Scientist: The target is an IrrE N-terminal-like domain-containing protein from Ruminococcus gnavus, possibly just one domain of it: MEEKEQVEKLVEFAREVSKFLHITTPSIRYKEHGGYGSSWYDPETDTVYIGVEARTRDAYYDIAHEVRHKWQWVTDSDFYYSKYKEVGIVSLEEYRSQISEIDADAFAVLMTAIYLNEVVKLNGYSNKEKENIIRRAMKIAKEYNIKFPFEDYCGMMKITL

The starting design is a 63-residue minibinder: MRLRLSKSEFARFRGQLPFFLRALEERNGVGEVRLRVEKLDENTYEVTIEFINPADERYFPFF

The two are predicted to dock like this:
Amino acid sequence: MEEKEQVEKLVEFAREVSKFLHITTPSIRYKEHGGYGSSWYDPETDTVYIGVEARTRDAYYDIAHEVRHKWQWVTDSDFYYSKYKEVGIVSLEEYRSQISEIDADAFAVLMTAIYLNEVVKLNGYSNKEKENIIRRAMKIAKEYNIKFPFEDYCGMMKITL
Amino acid sequence: MRLRLSKSEFARFRGQLPFFLRALEERNGVGEVRLRVEKLDENTYEVTIEFINPADERYFPFF
């Protein structure tokens, strides 16, 4: 499969997710690994940068995650971003505890299930981090009337809420 | 370290930070920095980063 065809699939996915959120579709661009393989949304250029290889399921997850950041920015940037921690020790655990990140991961879990029939296991997250994401996903699912098998998902993840 | 970042640069900083912290943890056993973020105006952020080990500054992508 040519890289051009894979890019078209990623852009189509971004369009579907953006339509679900009632926002315009951001531009999608690849970023070569310059040191770290991160993806991000740039609100100034309205662009999602993909830092992972485009042929993987991680790219779809990242697109859903970053498009949700666009939604956060457009909908209530003060709630999600103006309260970034101003002073203190920042660890990976502290970074992952930000509501903007929990919300984006929760949304990506749901979009992956809806559009790709893929179950995201959140490997590498602690049980507490998984709980936060699942609780947020339940709220998002209620807001959008998404049917997601949360009981089975929690069982698979070995999470008791 | 003190950085003046555009809105775009700040977005990239936010995206890279968790991977940087993970790299520090793997290298040093401690993946933490002291961080201060201040929005100076609509398009400009000031980010102050203090490294527990000063030598770690060289691994930060915005140096």
């Amino acid at each position: 499969m040519e890289e051009k065809e894979q890019v078209e699939k990623l852009v189509e996915f971004a369009r579907e997710v953006s339509k679900f959120l009632h926002i315009t579709t951001p531009s999608i661009r690849y970023k070569e690994h310059g040191g770290y393989g991160s993806s991000w949304y740039d609100p100034e250029t309205d662009t999602v940068y993909i830092g992972v290889e485009a042929r993987t399921r991680d790219a779809y997850y990242d697109i859903a995650h970053e498009v949700r950041h666009k939604w956060q920015w457009v909908t209530d940037s003060d709630f999600y971003y103006s309260k970034y921690k101003e002073v203190g020790i920042v660890s990976l655990e502290e970074y992952r505890s930000q509501i903007s990140e929990i919300d984006a991961d929760a949304f990506a879990v749901l979009m992956t299930a809806i559009y790709l029939n893929e179950v995201v296991k959140l490997n590498g997250y602690s049980n507490k981090e998984k709980e936060n994401i699942i609780r947020r996903a339940m709220k998002i699912a209620k807001e959008y009337n998404i049917k997601f098998p949360f009981e089975d998902y929690c069982g698979m993840m070995k999470i008791t809420l | 370290m003190r950085l003046r970042l555009s809105k775009s640069e700040f977005a990239r900083f936010r995206g890279q930070l968790p991977f940087f912290l993970r790299a520090l943890e793997e290298r040093n056993g401690v993946g933490e920095v002291r961080l201060r973020v201040e929005k100076l105006d609509e398009n400009t952020y000031e980010v102050t980063i203090e490294f527990i080990n000063p030598a770690d500054e060289r691994y930060f992508p915005f140096f």

Where do they meet?

Colleague: The binder's first helix lies against target residues including Y36, W40, D42, E44, W73 and Y95. Its second strand pairs backbone to backbone with the target around E86 to V90. All structures and binding outcomes here are computed estimates, and none has been measured.

Scientist: Binder L21, in the first helix, rests against target V90 and S91. What does L21→W do?

Colleague: It is predicted to bind worse, and no reliable complex emerges. The bulky indole may not fit where leucine does.

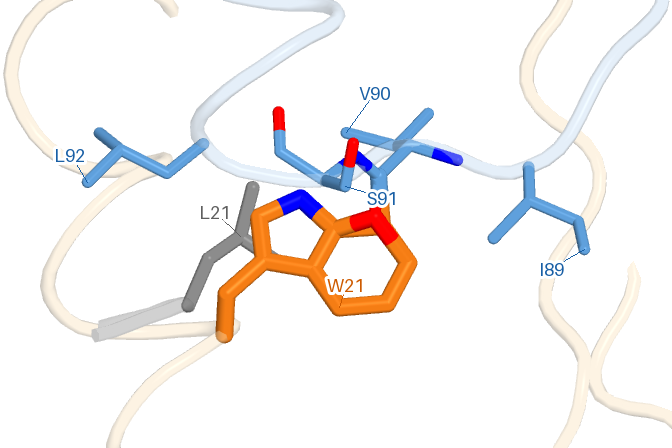
L21→W near target I89, V90, S91 and L92, with the old side chain gray, the new one orange and the target's residues blue. In every panel, a dashed line is a polar contact in that particular model; only those that persist from model to model count as bonds in the text.

Scientist: In the same helix, L17 only grazes target V90 and Y95. How about L17→R?

Colleague: That underperforms in silico, leaving the binding mode uncertain. A long, charged side chain probably suits these nonpolar neighbors poorly.

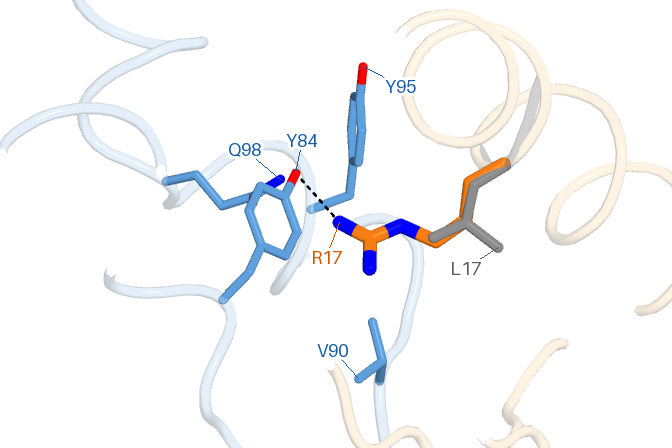
L17→R with target Y84, V90, Y95 and Q98.

Scientist: K39, in the binder's second strand, has no lasting contact with the target. What happens with K39→R?

Colleague: Predicted binding is improved, so this becomes the parent sequence, on which later variants build. Arginine hydrogen-bonds to target S77 and forms a salt bridge with D78. Its longer reach and multiple donors likely engage partners that lysine misses.

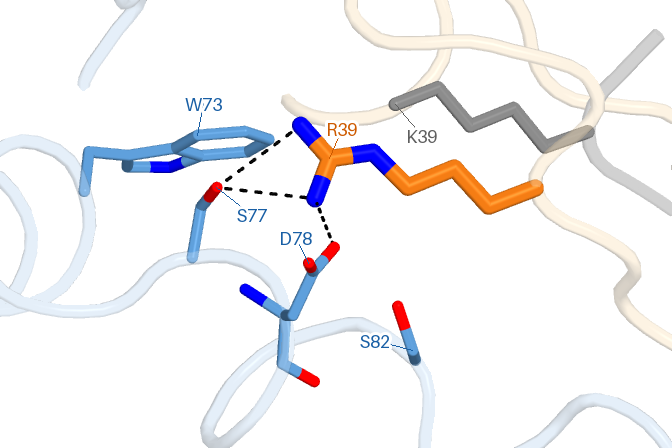
K39→R with target W73, S77, D78 and S82.

Scientist: Along that strand, L35 pairs with the backbone of target G88 and leans on V90. And L35→F?

Colleague: The variant is inferior by the score and has no dependable placement. A rigid ring might crowd the paired strands.

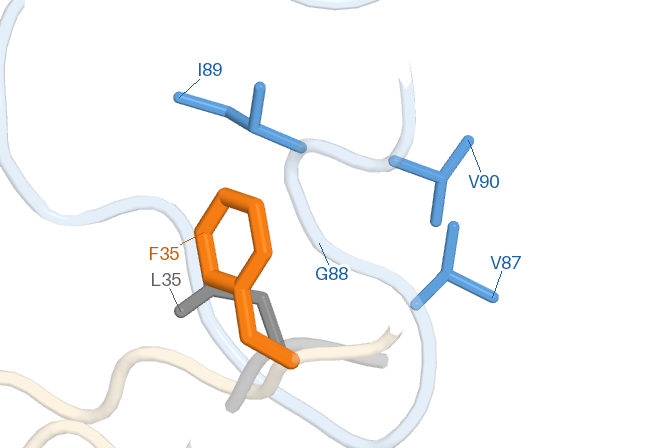
L35→F with target V87, G88, I89 and V90.

Scientist: Binder E32, in the loop before that strand, touches target I89 and S91. How does E32→D fare?

Colleague: It is predicted to be deleterious. Aspartate keeps I89 but loses S91. The charge is the same, so the shorter reach is the likely cause.

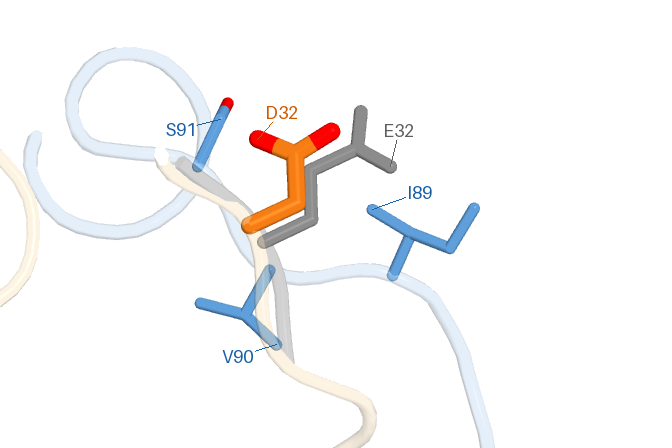
E32→D with target I89, V90 and S91.

Scientist: In the first helix, S8 hydrogen-bonds to target D42 and sits against E44. What about S8→T?

Colleague: Predicted binding is sharply reduced, and the complex cannot be modelled with confidence. Threonine retains the hydroxyl, so its extra methyl may be too much for a snug site.

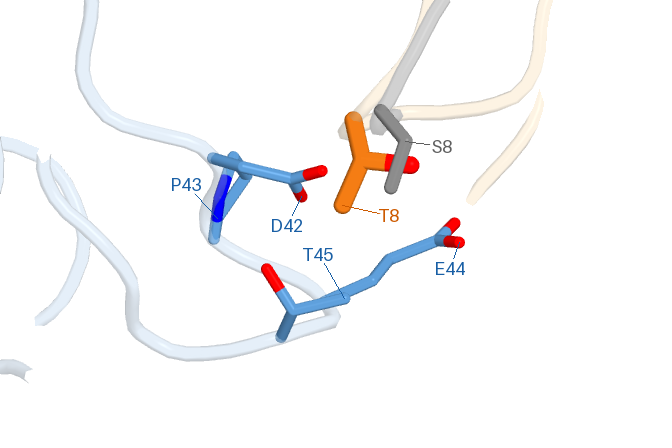
S8→T, with the variant laid onto the earlier design's pose, beside target D42, P43, E44 and T45.

Scientist: Binder F19 starts out against target Y36, G37 and S38, but has no consistent contact in the current parent sequence. What does F19→D give?

Colleague: It outperforms in silico and is carried forward. Aspartate lies against target Y36 and hydrogen-bonds to the S38 side chain and the backbone of G37 and S38. Those bonds plausibly outweigh the like charge of target E53 nearby. Elsewhere, binder A11 gains target P43, while binder G15 loses its bond to S38.

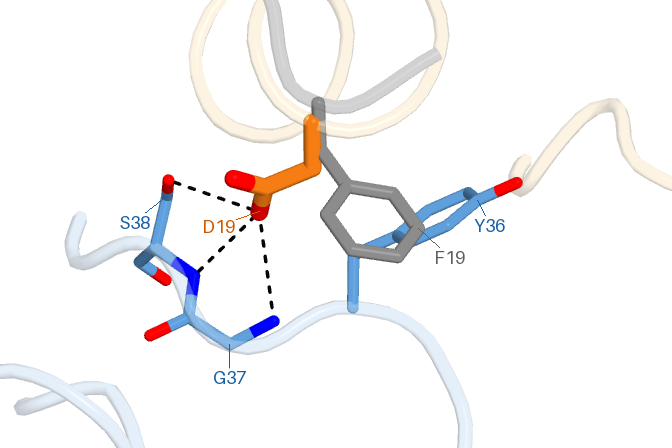
F19→D with target Y36, G37 and S38.

Scientist: R34, in the second strand, lies across target V87 and I89. And R34→K?

Colleague: Predicted binding is unchanged, and the parent sequence keeps arginine. Lysine touches the same residues, suggesting that either aliphatic stem serves.

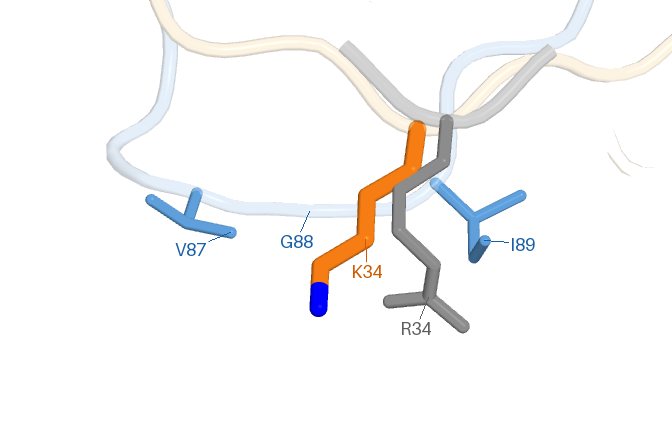
R34→K with target V87, G88 and I89.

Scientist: Binder R22, in the first helix, is near the like-charged target R96, while R39 bonds to target S77 and D78 and touches S82. What comes of R22→Q + R39→L?

Colleague: The pair is predicted to bind far worse. Neither new residue holds a contact, and other contacts shift. Losing arginine's polar bonds at 39 probably costs more than any relief of repulsion at 22, though the two effects are not separated.

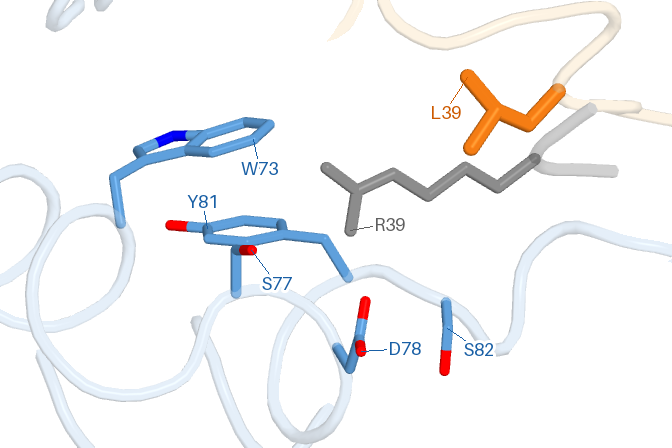
R39→L with target W73, S77, D78, Y81 and S82.

Scientist: Binder G31, in a loop, brushes target V90, S91 and L92. Y45, in the third strand, rests on target W73 and hydrogen-bonds to the Y81 backbone. How about G31→S + Y45→K?

Colleague: That is markedly inferior by the score, with no trustworthy arrangement of the chains. Lysine lacks tyrosine's ring and hydroxyl, and serine restricts a backbone that may need glycine. Either could be responsible.

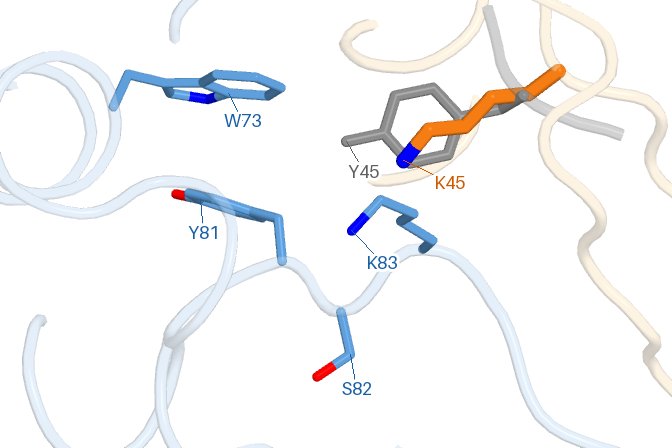
Y45→K with target W73, Y81, S82 and K83.

Scientist: R36, in the second strand, touches target V87. What does R36→K do?

Colleague: It is predicted to be neutral and is not retained. Lysine touches target E86 as well as V87, so either long, basic residue seems adequate.

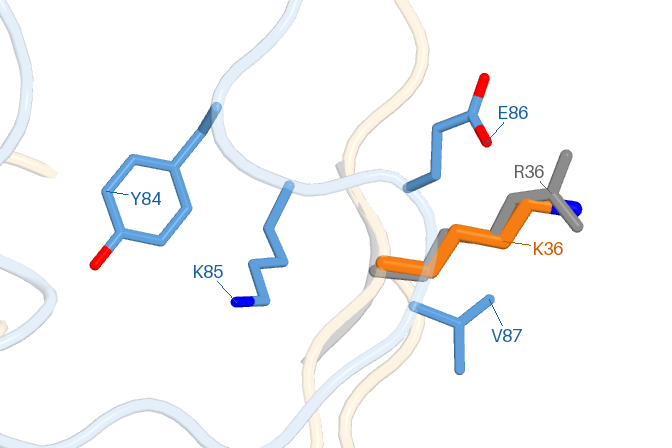
R36→K with target Y84, K85, E86 and V87.

Scientist: In the first helix, K7 contacts target E44 and W73, with a backbone hydrogen bond to E44, and R12 lies on target W40. And K7→H + R12→M?

Colleague: Together they underperform badly in silico. Histidine touches target P43 and E44 but loses W73 and the backbone bond, while methionine stays on W40. Binder Q16 gains target K31 and Y36, but binder R39 loses a bond to target S77. The missing W73 contact may matter, although neither replacement is isolated.

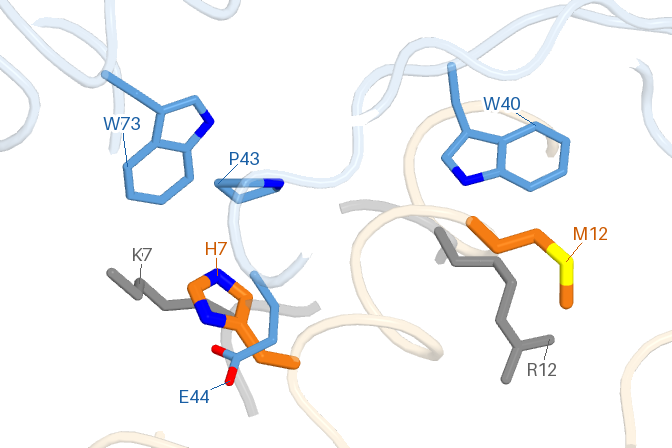
K7→H + R12→M with target W40, P43, E44 and W73.

Scientist: Binder F10, also in that helix, meets target W73, and R36 still touches target V87. What about F10→L + R36→K?

Colleague: Predicted binding is greatly reduced, and no convincing complex forms. Since R36→K alone is neutral on this parent sequence, F10→L is the likely cause. Target W73 may need an aromatic partner here.

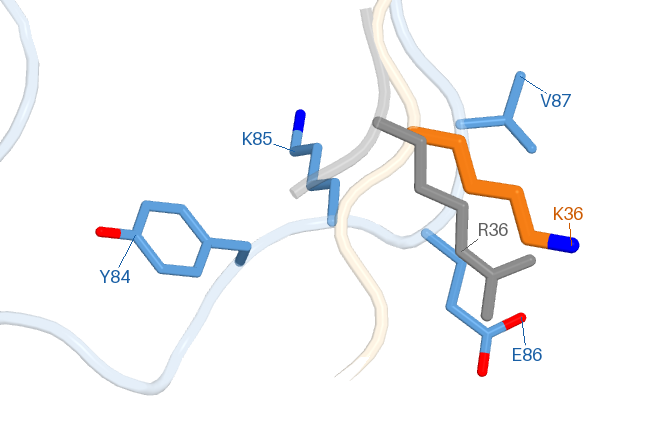
R36→K with target Y84, K85, E86 and V87.

Scientist: Back at binder L21, against target V90 and S91, how does L21→Y fare?

Colleague: It is predicted to bind worse. Tyrosine keeps those contacts and adds target L92, but binder E32 loses target S91, R34 loses target I89, and K7 loses its backbone bond to target E44. Taken with tryptophan, this suggests that large rings at 21 disturb the fit.

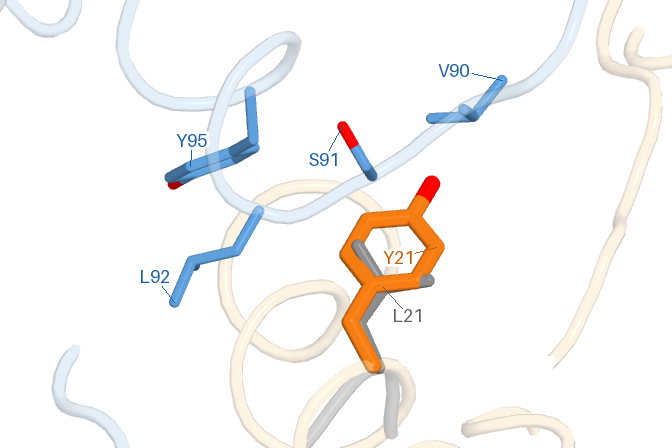
L21→Y with target V90, S91, L92 and Y95.

Scientist: Binder R12 lies on target W40. What happens with R12→Y alone?

Colleague: The variant is superior by the score and becomes the parent sequence. Tyrosine stays on W40, and binder A11 joins it there. Binder Q16 also hydrogen-bonds to target K31 and touches Y36. Those Q16 contacts appear in the methionine variant too, so ring-against-ring packing is the more plausible explanation.

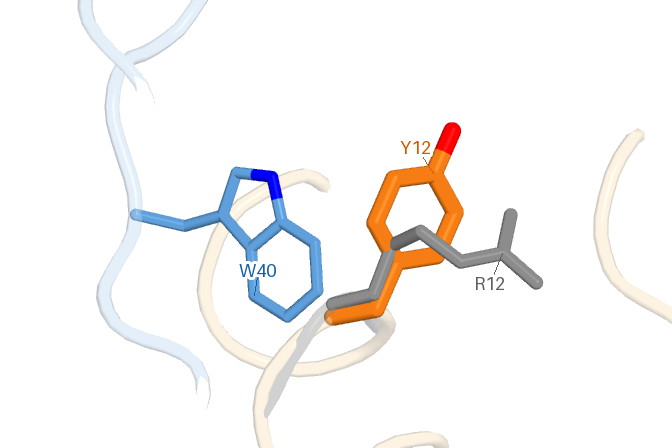
R12→Y with target W40.

Scientist: Binder K7 still contacts target E44 and W73, and A23, later in the helix, scarcely reaches target Y36. And K7→L + A23→E?

Colleague: The combination is predicted to be beneficial, and both replacements carry forward. Leucine keeps only W73, and glutamate hydrogen-bonds to Y36. Binder A11 loses target W40 and P43, and Q16 loses target K31. A nonpolar partner for the indole and an acceptor for the tyrosine hydroxyl both make sense, but neither can take sole credit.

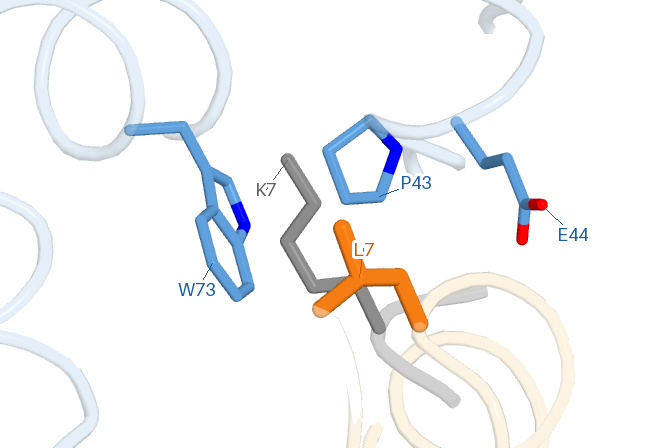
K7→L with target P43, E44 and W73.

Scientist: Binder D19 hydrogen-bonds to target S38 and touches Y36. V37, in the second strand, lies against target Y84 and pairs with its backbone. What of D19→V + V37→M?

Colleague: That underperforms in silico. Valine at 19 only skims Y36 and S38, and methionine touches Y84 without the backbone bond. New contacts, including a salt bridge from binder R22 to target E53, apparently fail to compensate. Either replacement's lost hydrogen bonding could explain it.

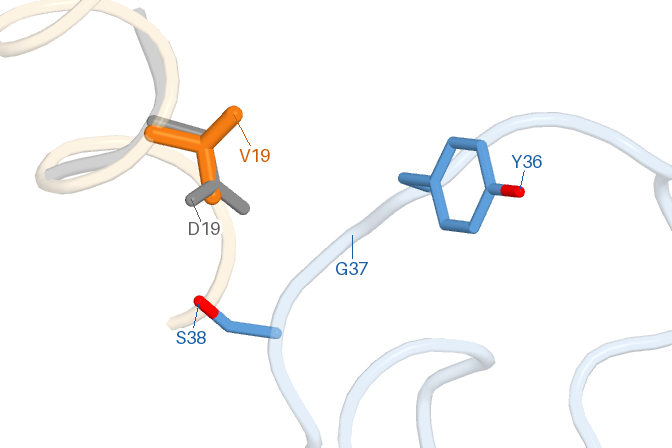
D19→V with target Y36, G37 and S38.

Scientist: Binder L7 rests on target W73, and R39 bonds to target S77, D78 and S82. How about L7→F + R39→H?

Colleague: It is predicted to bind much worse. Phenylalanine touches target P43, E44 and W73, while histidine just brushes K83 and Y84. Binder F10 loses target W73, R14 its salt bridge to target E101, and L17 its contact with target Y95. Histidine is probably too short to replace arginine, and phenylalanine may displace F10, but their shares are unknown.

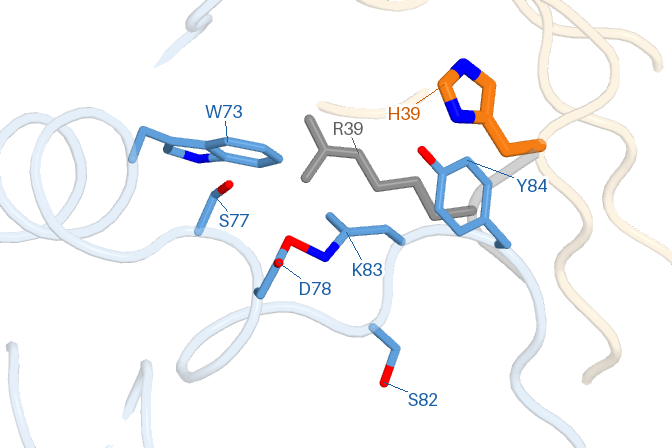
R39→H with target W73, S77, D78, S82, K83 and Y84.

Scientist: Which design comes out best overall?

Colleague: The one carrying K7→L + R12→Y + F19→D + A23→E + K39→R. It is far superior to the start by the score, with a confidently predicted interface: MRLRLSLSEFAYFRGQLPDFLRELEERNGVGEVRLRVERLDENTYEVTIEFINPADERYFPFF

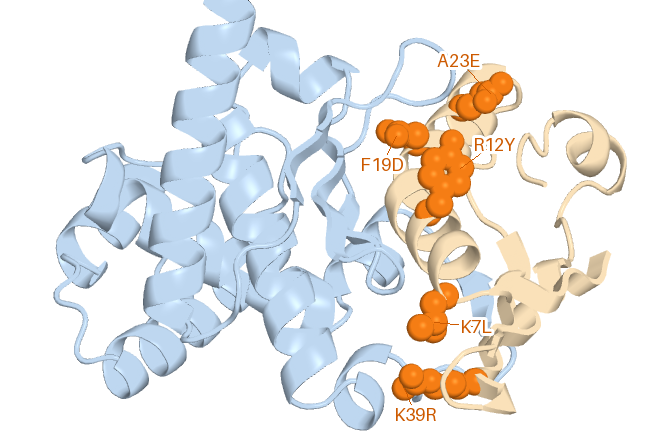
The whole final complex, with the target pale blue, the binder pale orange and the side chains that differ from the start as orange spheres.

Scientist: So what does this target want from a binder?

Colleague: The predictions favor a helix with mixed chemistry beside a paired strand. The binder's L7, F10 and Y45 gather around target W73, and its aromatic Y12 meets target W40. A small serine at 8 bonds to target D42 and E44, while D19 and E23 offer acceptors to target S38 and Y36. Binder R14, never varied, bonds to target Y95, S100 and E101.

On the strand, binder V33, L35 and V37 pair with the target backbone, and arginine at 39 reaches target S77, D78 and S82. Binder positions 34 and 36 accept lysine or arginine. The predictions disfavor large rings at 21 and 35, arginine at 17, threonine at 8 and a shorter acid at 32. They also argue against giving up F10 or R39, though that evidence comes mostly from paired replacements.